The target is Polyketide cyclase / dehydrase and lipid transport.

Target sequence: MTVMPTRVIHLSIERNWRDVYAFAKRPENMASWASGLAADLRAEGEDWIGDGGPVGTIRVRFAPDNDFGVIDHRVTLENGLSMDNALRIIPNGDGAEVLFTLLRQPGTDDAAHETDAAHVLKDLQSLKAIMERSASGRRPLPPIGGLLNDQENTDHR

Starting minibinder sequence: SMTRAEILALLQVLLDRAKELERQIKDIEENGGGAGDQRELKRLKADLQETRHQFRLALIAMVNVKD

Predicted structure:
């Protein structure tokens, strides 16, 4: 019996956790932040198909919608090898904590594992940037006072 | 199906490519700012994302691979 080294990659997002979950769970959105999945995932029944380049076509199956922030998914290669990625969104105060459990793959060394961990962190940082920018964009503020009352519905009181 | 040696070679190529893309991105972020630089930055970030994607898939492919 062998247990491989593990990293939990995580960060906080200053956005309501249900909003983060609703965005991040959609496979078509994952292309915008997750390098671990192909940029051009295409739906095929309950699966999503992507181009894995040298390793061939990949097939991704996601956890169904749930109330627990679970976005776990299985990546399957053409040769039938698969890996489960544990990705979770949980409440943290008024915001969210995003967690990815990364297991070292058998046959790889610690340096490759740490490289993979760094890549996952960059992915989570991209999600953070999207979610924190998107919150600002979803509720446009009136323009700061100015020349010709340039707010859409200005009520400079 | 790729052999272990082929996957290890691929991992090294992808690692080297990612390092070079990171260097180019850092260079633009520190020194660039024009519209052409921003278009190139977007392209480089997309290439880096794809390179990291392939790196992770190659790690998966190492499981129980034959030499």
């Amino acid at each position: 019996m062998t247990v491989m080294p593990t990293r939990v990659i995580h960060l906080s997002i200053e956005r309501n956790w249900r909003d983060v979950y609703a965005f991040a769970k959609r496979p078509e959105n994952m292309a915008s932040w997750a390098s671990g999945l192909a940029a051009d995932l295409r739906a095929e029944g309950e699966d999503w198909i992507g181009d894995g380049g040298p390793v061939g076509t990949i097939r991704v199956r996601f956890a169904p919608d749930n109330d627990f922030g679970v976005i776990d998914h299985r990546v399957t290669l053409e040769n039938g090898l698969s890996m489960d990625n544990a990705l979770r969104i949980i409440p943290n105060g008024d915001g969210a904590e995003v967690l990815f459990t990364l297991l070292r793959q058998p046959g790889t060394d610690d340096a490759a594992h740490e490289t993979d961990a760094a890549h996952v962190l960059k992915d989570l940082q991209s999600l953070k940037a999207i979610m924190e920018r998107s919150a600002s964009g979803r509720r446009p503020l009136p323009p700061i006072g100015g020349l010709l009352n340039d707010q859409e519905n200005t009520d400079h009181r | 199906s790729m052999t272990r040696a082929e996957i290890l070679a691929l991992l090294q190529v992808l690692l080297d490519r990612a390092k070079e893309l990171e260097r180019q991105i850092k260079d633009i972020e520190e020194n660039g700012g024009g519209a052409g630089d921003q278009r190139e930055l977007k392209r480089l970030k997309a290439d880096l994302q794809e390179t990291r994607h392939q790196f992770r898939l190659a790690l998966i492919a190492m499981v129980n691979v034959k030499d």

Every structure and outcome described here is a computed prediction, and none has been measured.

## Design 1: positions 10 and 56

L10→I/R56→E ranks worse than the starting sequence, which remains the reference. In that reference, binder L10 in helix 1 touches target P54, while R56 in helix 2 forms a salt bridge with target D116 and a hydrogen bond with N85. The variant has no reliable pose. Glutamate would plausibly repel D116, but the two mutations are not separated.

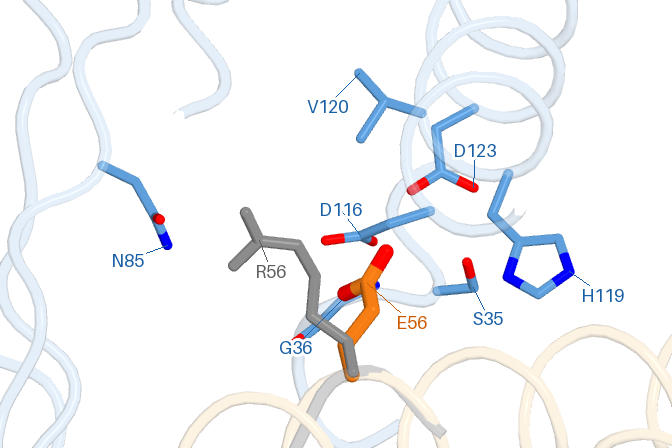
R56→E overlaid on the reference pose near target N85, D116 and H119, with the old side chain gray, the new one orange and target residues blue. The close-ups each come from a single predicted structure, whose polar contacts are dashed; the description keeps to bonds found in a majority of the models.

## Design 2: position 61

A61→L is predicted to be helpful and becomes the reference. The alanine in helix 2 only grazes target V55, L77 and L81, whereas leucine rests against V55 and L77, probably covering this hydrophobic patch more fully. Binder R56 also gains contact with target M83, and binder I60 with target L81 and S82, although binder H53 loses hydrogen bonds to the target backbone at S35 and D51.

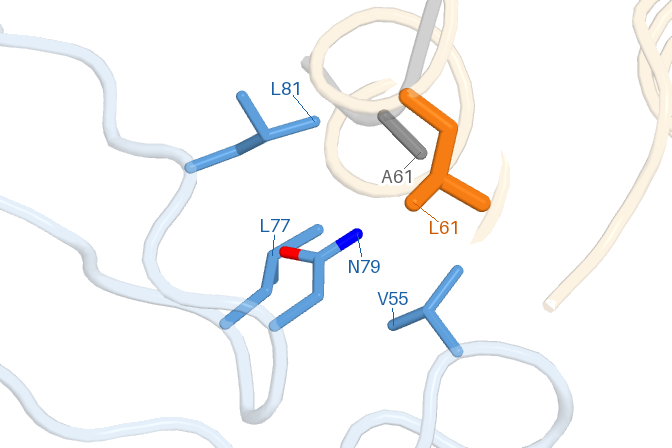
A61→L beside target V55, L77, N79 and L81.

## Design 3: positions 49 and 59

Q49→T/L59→K is expected to be a far weaker binder and is dropped. In the reference, these helix 2 residues lie against target S35 and D116, respectively. The variant cannot be placed with confidence, so contacts do not explain the loss. Threonine is shorter and less suited to a helix than glutamine, and any attraction between lysine and D116 is insufficient to rescue the pair.

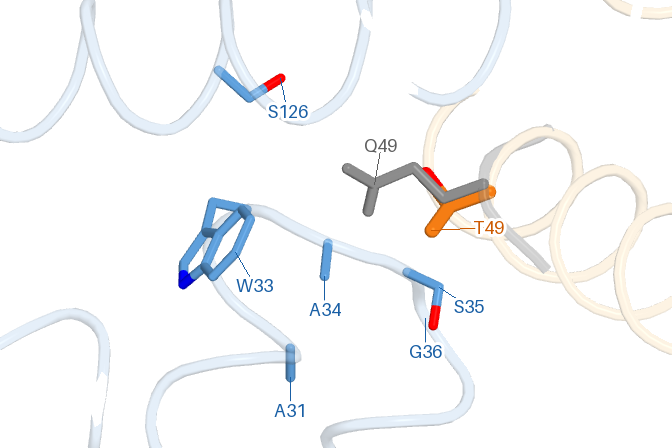
Q49→T overlaid on the reference pose near target A31, W33 and S35.

## Design 4: position 52

With R52→Q, the design ranks worse, so arginine stays. Binder R52 extends from helix 2 along target H119 and K122. Glutamine keeps the H119 contact and adds a backbone hydrogen bond to it, but no longer touches K122. The new bond apparently does not make up for the shorter side chain.

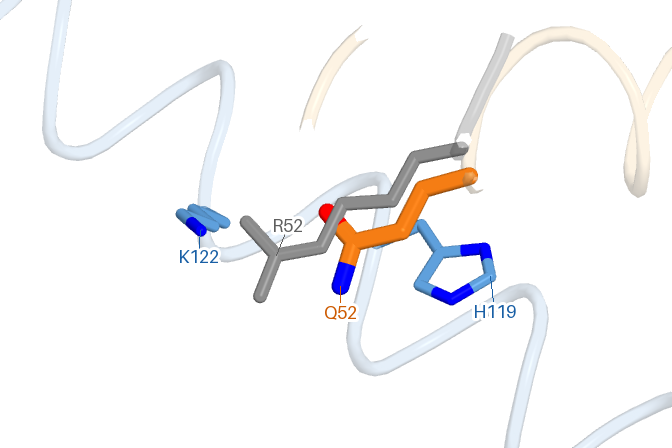
R52→Q beside target H119 and K122.

## Design 5: position 66

K66→T is predicted to be harmless, and the reference is unchanged. Position 66 lies in the binder's C-terminal loop, where neither residue holds a lasting contact with the target. Binder L59 picks up a contact with target T108, with no evident benefit.

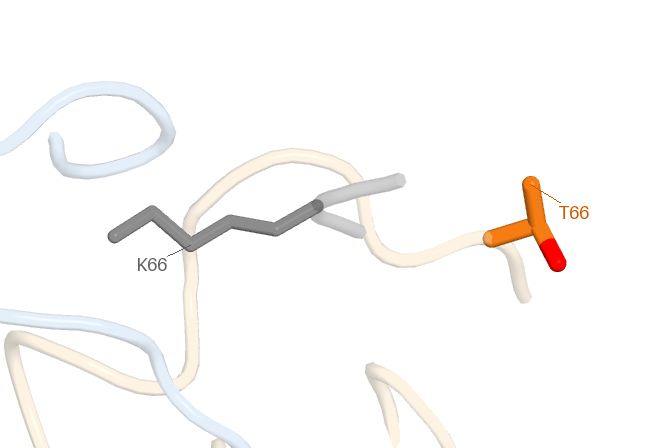
K66→T with the old binder overlaid on the new pose and no target residue near enough to draw.

## Design 6: positions 52, 56 and 62

R52→G/R56→Y/M62→R is a far poorer predicted binder and is set aside. In the reference, binder R52 meets target H119 and K122, binder R56 pairs with target D116, and binder M62 lies on the target loop at G107 and T108. No dependable pose emerges. Losing the salt bridge, removing a long side chain and adding charge at the loop could each contribute.

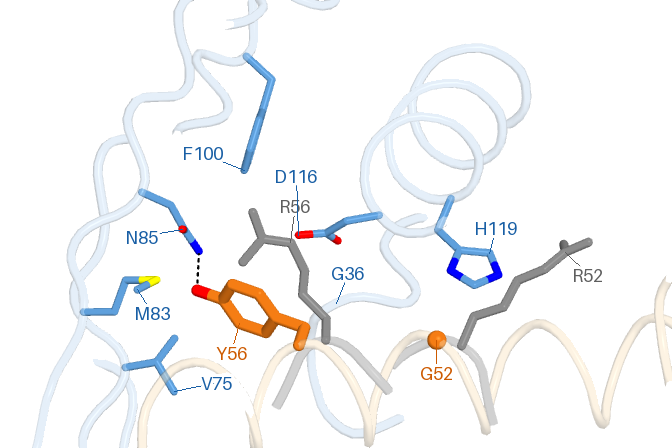
R56→Y and R52→G near target M83, N85, D116 and H119.

## Design 7: positions 52, 57 and 60

R52→F/L57→F/I60→M ranks worse and is not kept. Binder F52 still touches target H119 and K122. Binder F57 retains leucine's contacts with target G52, V55 and I58 and adds L37 and V75. However, binder M60 loses target L81, and binder R4 loses its hydrogen bond to target G107. The wider contact at 57 does not carry the combination, and no single mutation can be blamed.

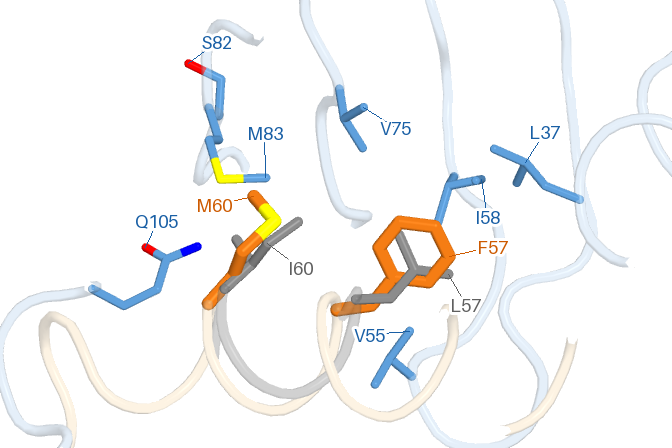
L57→F and I60→M among target L37, V55, I58, V75 and M83.

## Design 8: position 57

L57→Y ranks about level with the reference, which keeps leucine. From helix 2, the tyrosine hydrogen bonds to the backbone of target G36 and lies against G36, I58 and V75, giving up target G52 and V55. This looks like an even exchange of one set of contacts for another.

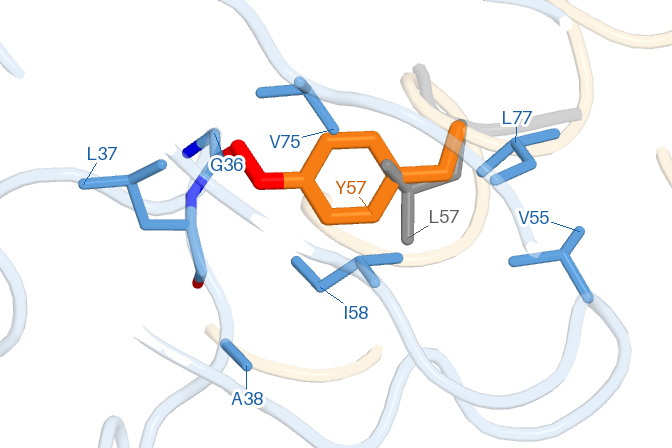
L57→Y beside target G36, V55, I58 and V75.

## Design 9: positions 4, 54 and 60

R4→G/Q54→Y/I60→W is predicted to be very harmful and is discarded. Glycine in helix 1 removes the hydrogen bond to the backbone of target G107. Binder Y54 keeps target P54 and spreads onto G52 and G53. Binder W60 trades target L81 and S82 for V75 and Q105, while binder R56 loses target M83. Tryptophan may crowd that arginine, though its effect is not isolated.

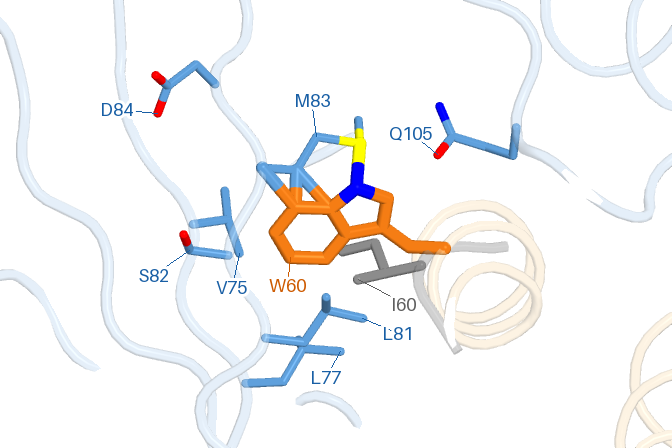
I60→W among target V75, L77, L81, M83 and Q105.

## Design 10: positions 52, 55 and 59

R52→M/F55→W/L59→F ranks far worse, leaving the reference in place. All three original residues face a target helix: R52 at H119 and K122, F55 at T115 and H119, and L59 at D116. Larger rings and a lost positive charge may suit this fairly polar surface poorly, but the variant's placement is too uncertain to tell.

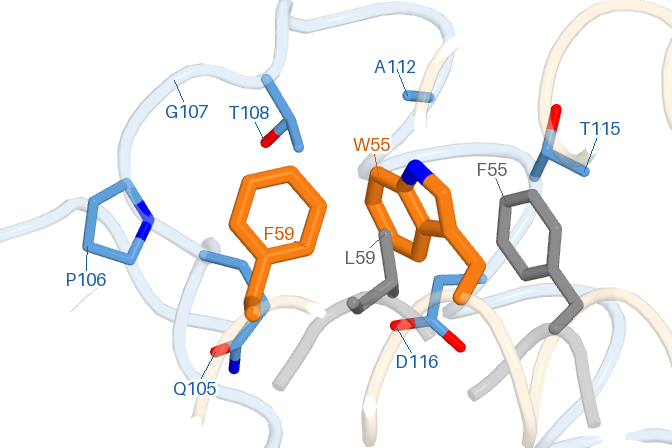
F55→W and L59→F near target T108, A112, T115 and D116.

## Design 11: positions 4 and 52

R4→F/R52→M is expected to be a much weaker binder and is not carried forward. Both binder arginines become hydrophobic. Phenylalanine has no side-chain donor to replace the hydrogen bond to target G107, and methionine has less reach along target H119 and K122. Without a trustworthy pose, these remain possible causes only.

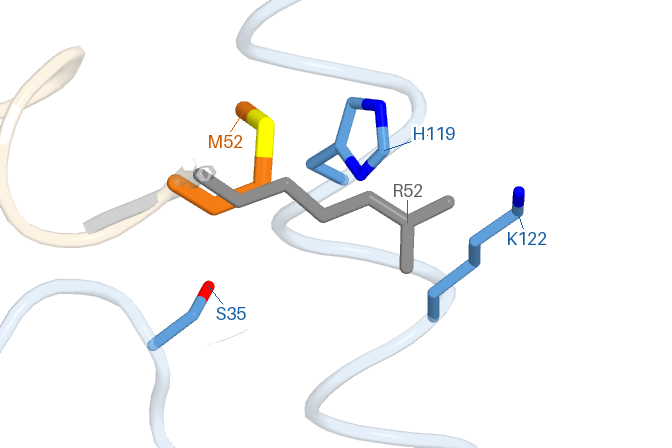
R52→M near target S35, H119 and K122.

## Design 12: positions 4, 61 and 66

The combination R4→M/L61→Q/K66→R ranks far worse and is dropped. Its position on the target is unresolved. Methionine cannot reproduce arginine's hydrogen bond to target G107, and glutamine puts a polar amide where leucine meets target V55 and L77. Either seems a likelier cause than the conservative mutation at binder position 66, which has no stable target contact in the reference.

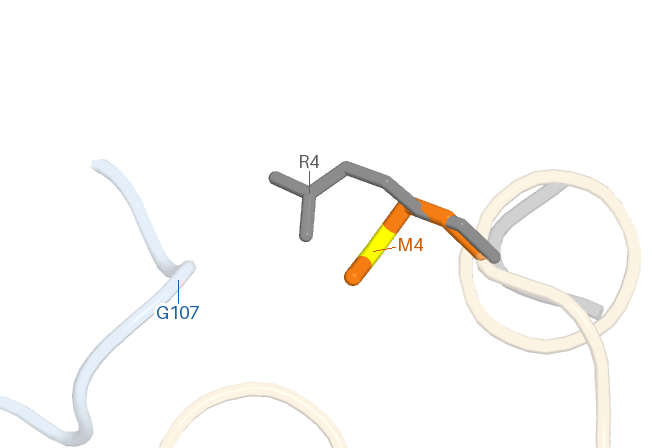
R4→M overlaid on the reference pose near target G107.

## Design 13: positions 52 and 57

R52→W/L57→F gives a poorer predicted binder, and the reference stands. Binder W52 keeps target H119 but exchanges K122 for T115, while binder F57 again adds target L37 and V75. Nearby, binder F55 loses target H119 and binder R56 loses target F100. The added bulk may unsettle these neighbors, though either ring could be responsible.

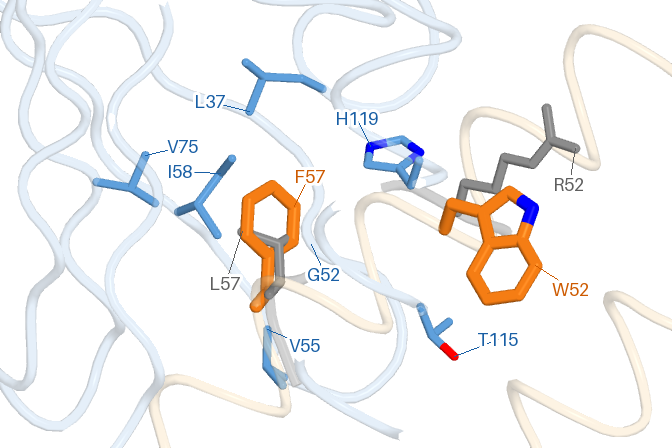
L57→F and R52→W with target L37, I58, V75, T115 and H119.

## Design 14: positions 40, 53 and 66

E40→Y/H53→Y/K66→E is expected to be a stronger binder, and all three mutations enter the reference. Binder Y53 in helix 2 keeps histidine's contacts with target S35 and L37 and also reaches I58. Positions 40, earlier in that helix, and 66 make no persistent target contact before or after. Added hydrophobic contact at 53 is a plausible explanation, but that mutation is not tested alone.

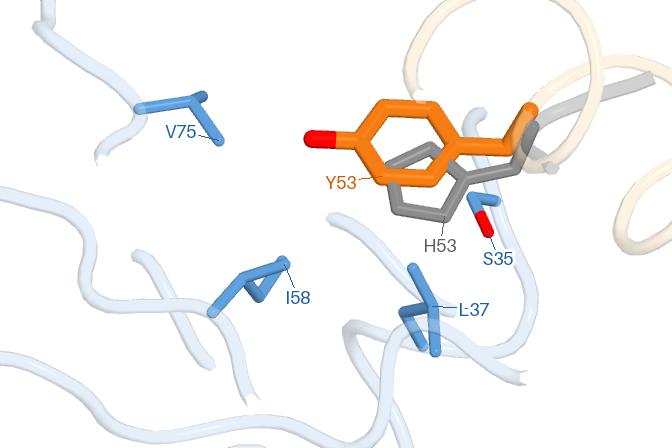
H53→Y beside target S35, L37, I58 and V75.

## Design 15: position 57

On this reference, L57→Y is predicted to be harmful and is not adopted. Tyrosine again bonds to the backbone of target G36 and leaves G52 and V55, now touching G36, L37, I58 and V75. Binder Y53 even gains a hydrogen bond to the backbone of target D51, so the contacts do not readily explain the decline. The two tyrosines, one helical turn apart, may compete for room around target L37 and I58.

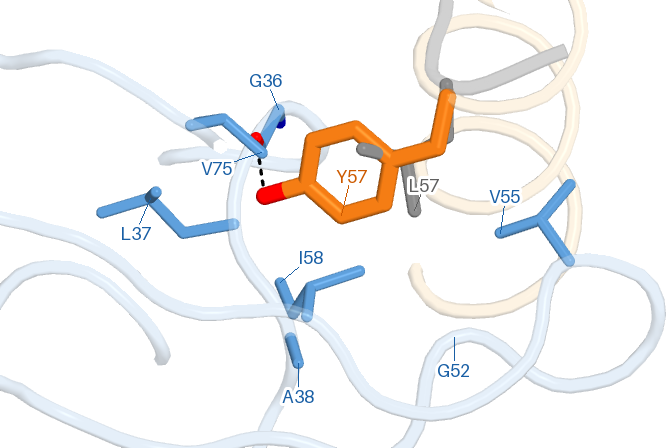
L57→Y among target G36, L37, G52, I58 and V75.

## Design 16: position 60

I60→Y ranks worse, so isoleucine is retained. Binder I60 sits against target L77, L81, S82 and M83, a largely hydrophobic strand surface. Of these, tyrosine keeps only M83, turning to V75 and Q105 and hydrogen bonding with N85. Binder R56 and V63 also lose target M83 and P106, respectively. A compact aliphatic side chain appears to fit better than a long ring with a polar tip.

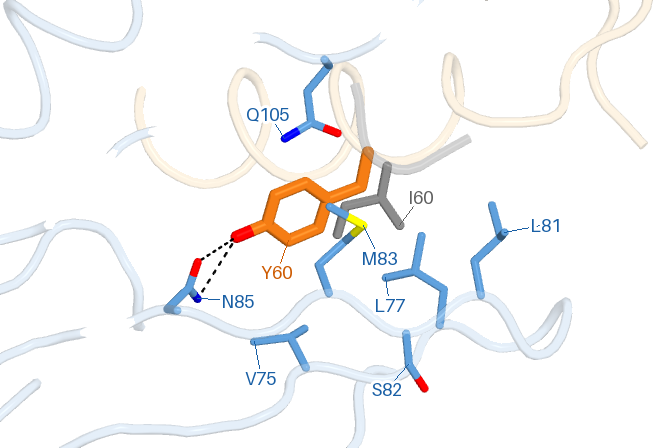
I60→Y among target L77, L81, M83, N85 and Q105.

## Design 17: position 66

E66→K, which restores the starting lysine, is predicted to be harmless. The reference keeps glutamate. Neither residue engages the target consistently, and this indifference to charge reversal suggests that the gain in design 14 comes from binder position 40, 53 or both.

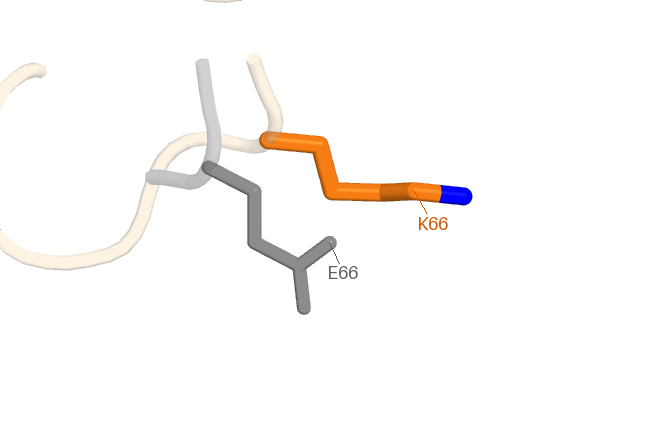
E66→K with the old binder overlaid on the new pose and no target residue within drawing range.

## Design 18: position 62

M62→Y makes a far poorer predicted binder and is rejected. Near the end of helix 2, the reference's methionine lies against target G107 and T108. A flexible side chain may follow this loop in a way that a rigid ring cannot, although the variant yields no reliable pose to support the idea.

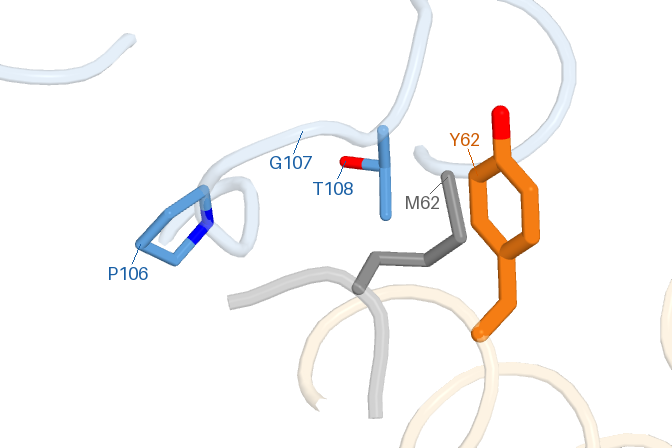
M62→Y near target P106, G107 and T108.

## Design 19: positions 53 and 57

Y53→G/L57→Y ranks better and becomes the reference. Binder G53 only brushes target S35 and G36, while binder Y57 bonds to the backbone of target G36 and rests on G36, I58 and V75. Binder Q49 gains contact with target W33 and a backbone-to-backbone hydrogen bond with G36. Binder R56 reaches target V120, though binder L61 loses target V55.

This sequence differs from design 15 only at position 53, so glycine is the better predicted partner for Y57. Removing the neighboring ring probably makes room for Y57 and lets helix 2 settle against the target loop.

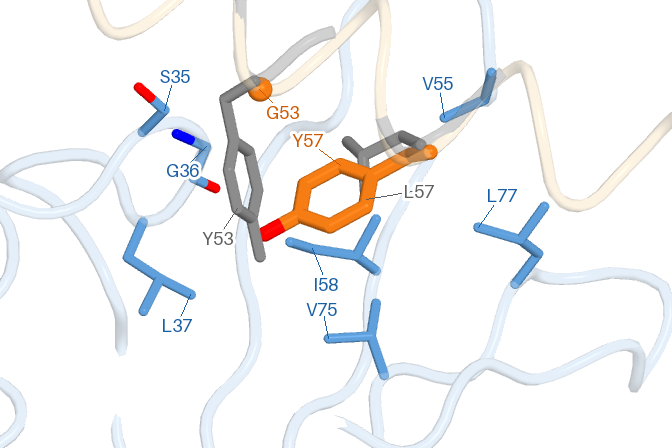
L57→Y and Y53→G with target S35, G36, L37, I58 and V75.

## What the target wants

Design 19 is the best overall and ranks far better than the start. It carries E40→Y/H53→G/L57→Y/A61→L/K66→E, and its interface is predicted with confidence.

Final sequence: SMTRAEILALLQVLLDRAKELERQIKDIEENGGGAGDQRYLKRLKADLQETRGQFRYALILMVNVED

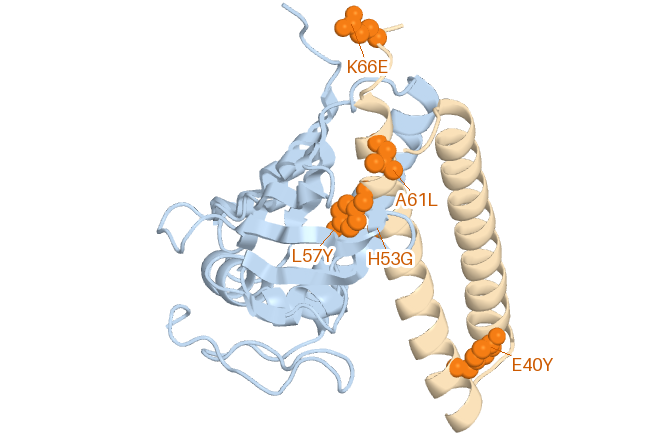
The whole final complex, with the target pale blue, the binder pale orange and side chains that differ from the start as orange spheres.

The predictions favor an interface carried by binder helix 2. Against the target's hydrophobic strands, they prefer medium aliphatic side chains: isoleucine at 60 for target L77, L81 and M83, and leucine over alanine at 61 for target L77. At the target loop around G36, they favor tyrosine at 57 paired with glycine at 53, with binder Q49 bonding to the target backbone. Positions 53 and 57 are best chosen together, since Y57 is neutral beside histidine and unfavorable beside tyrosine.

Facing the target helix, the preferred design keeps arginine at 52 along target H119 and K122, and arginine at 56 for target D116 and N85, flanked by binder F55 and L59. At target G107, it keeps flexible M62 and a hydrogen bond from R4 in helix 1. Single mutations support R52, I60, L61 and M62. The case for R4, Q49, F55, R56 and L59 is less direct, resting on contacts and combined mutations.

The predictions argue against glutamine at 52, tyrosine at 60 or 62, and tyrosines at both 53 and 57, while position 66 tolerates either charge. An added hydrogen bond or a larger ring does not by itself improve predicted binding, particularly when it displaces existing contacts.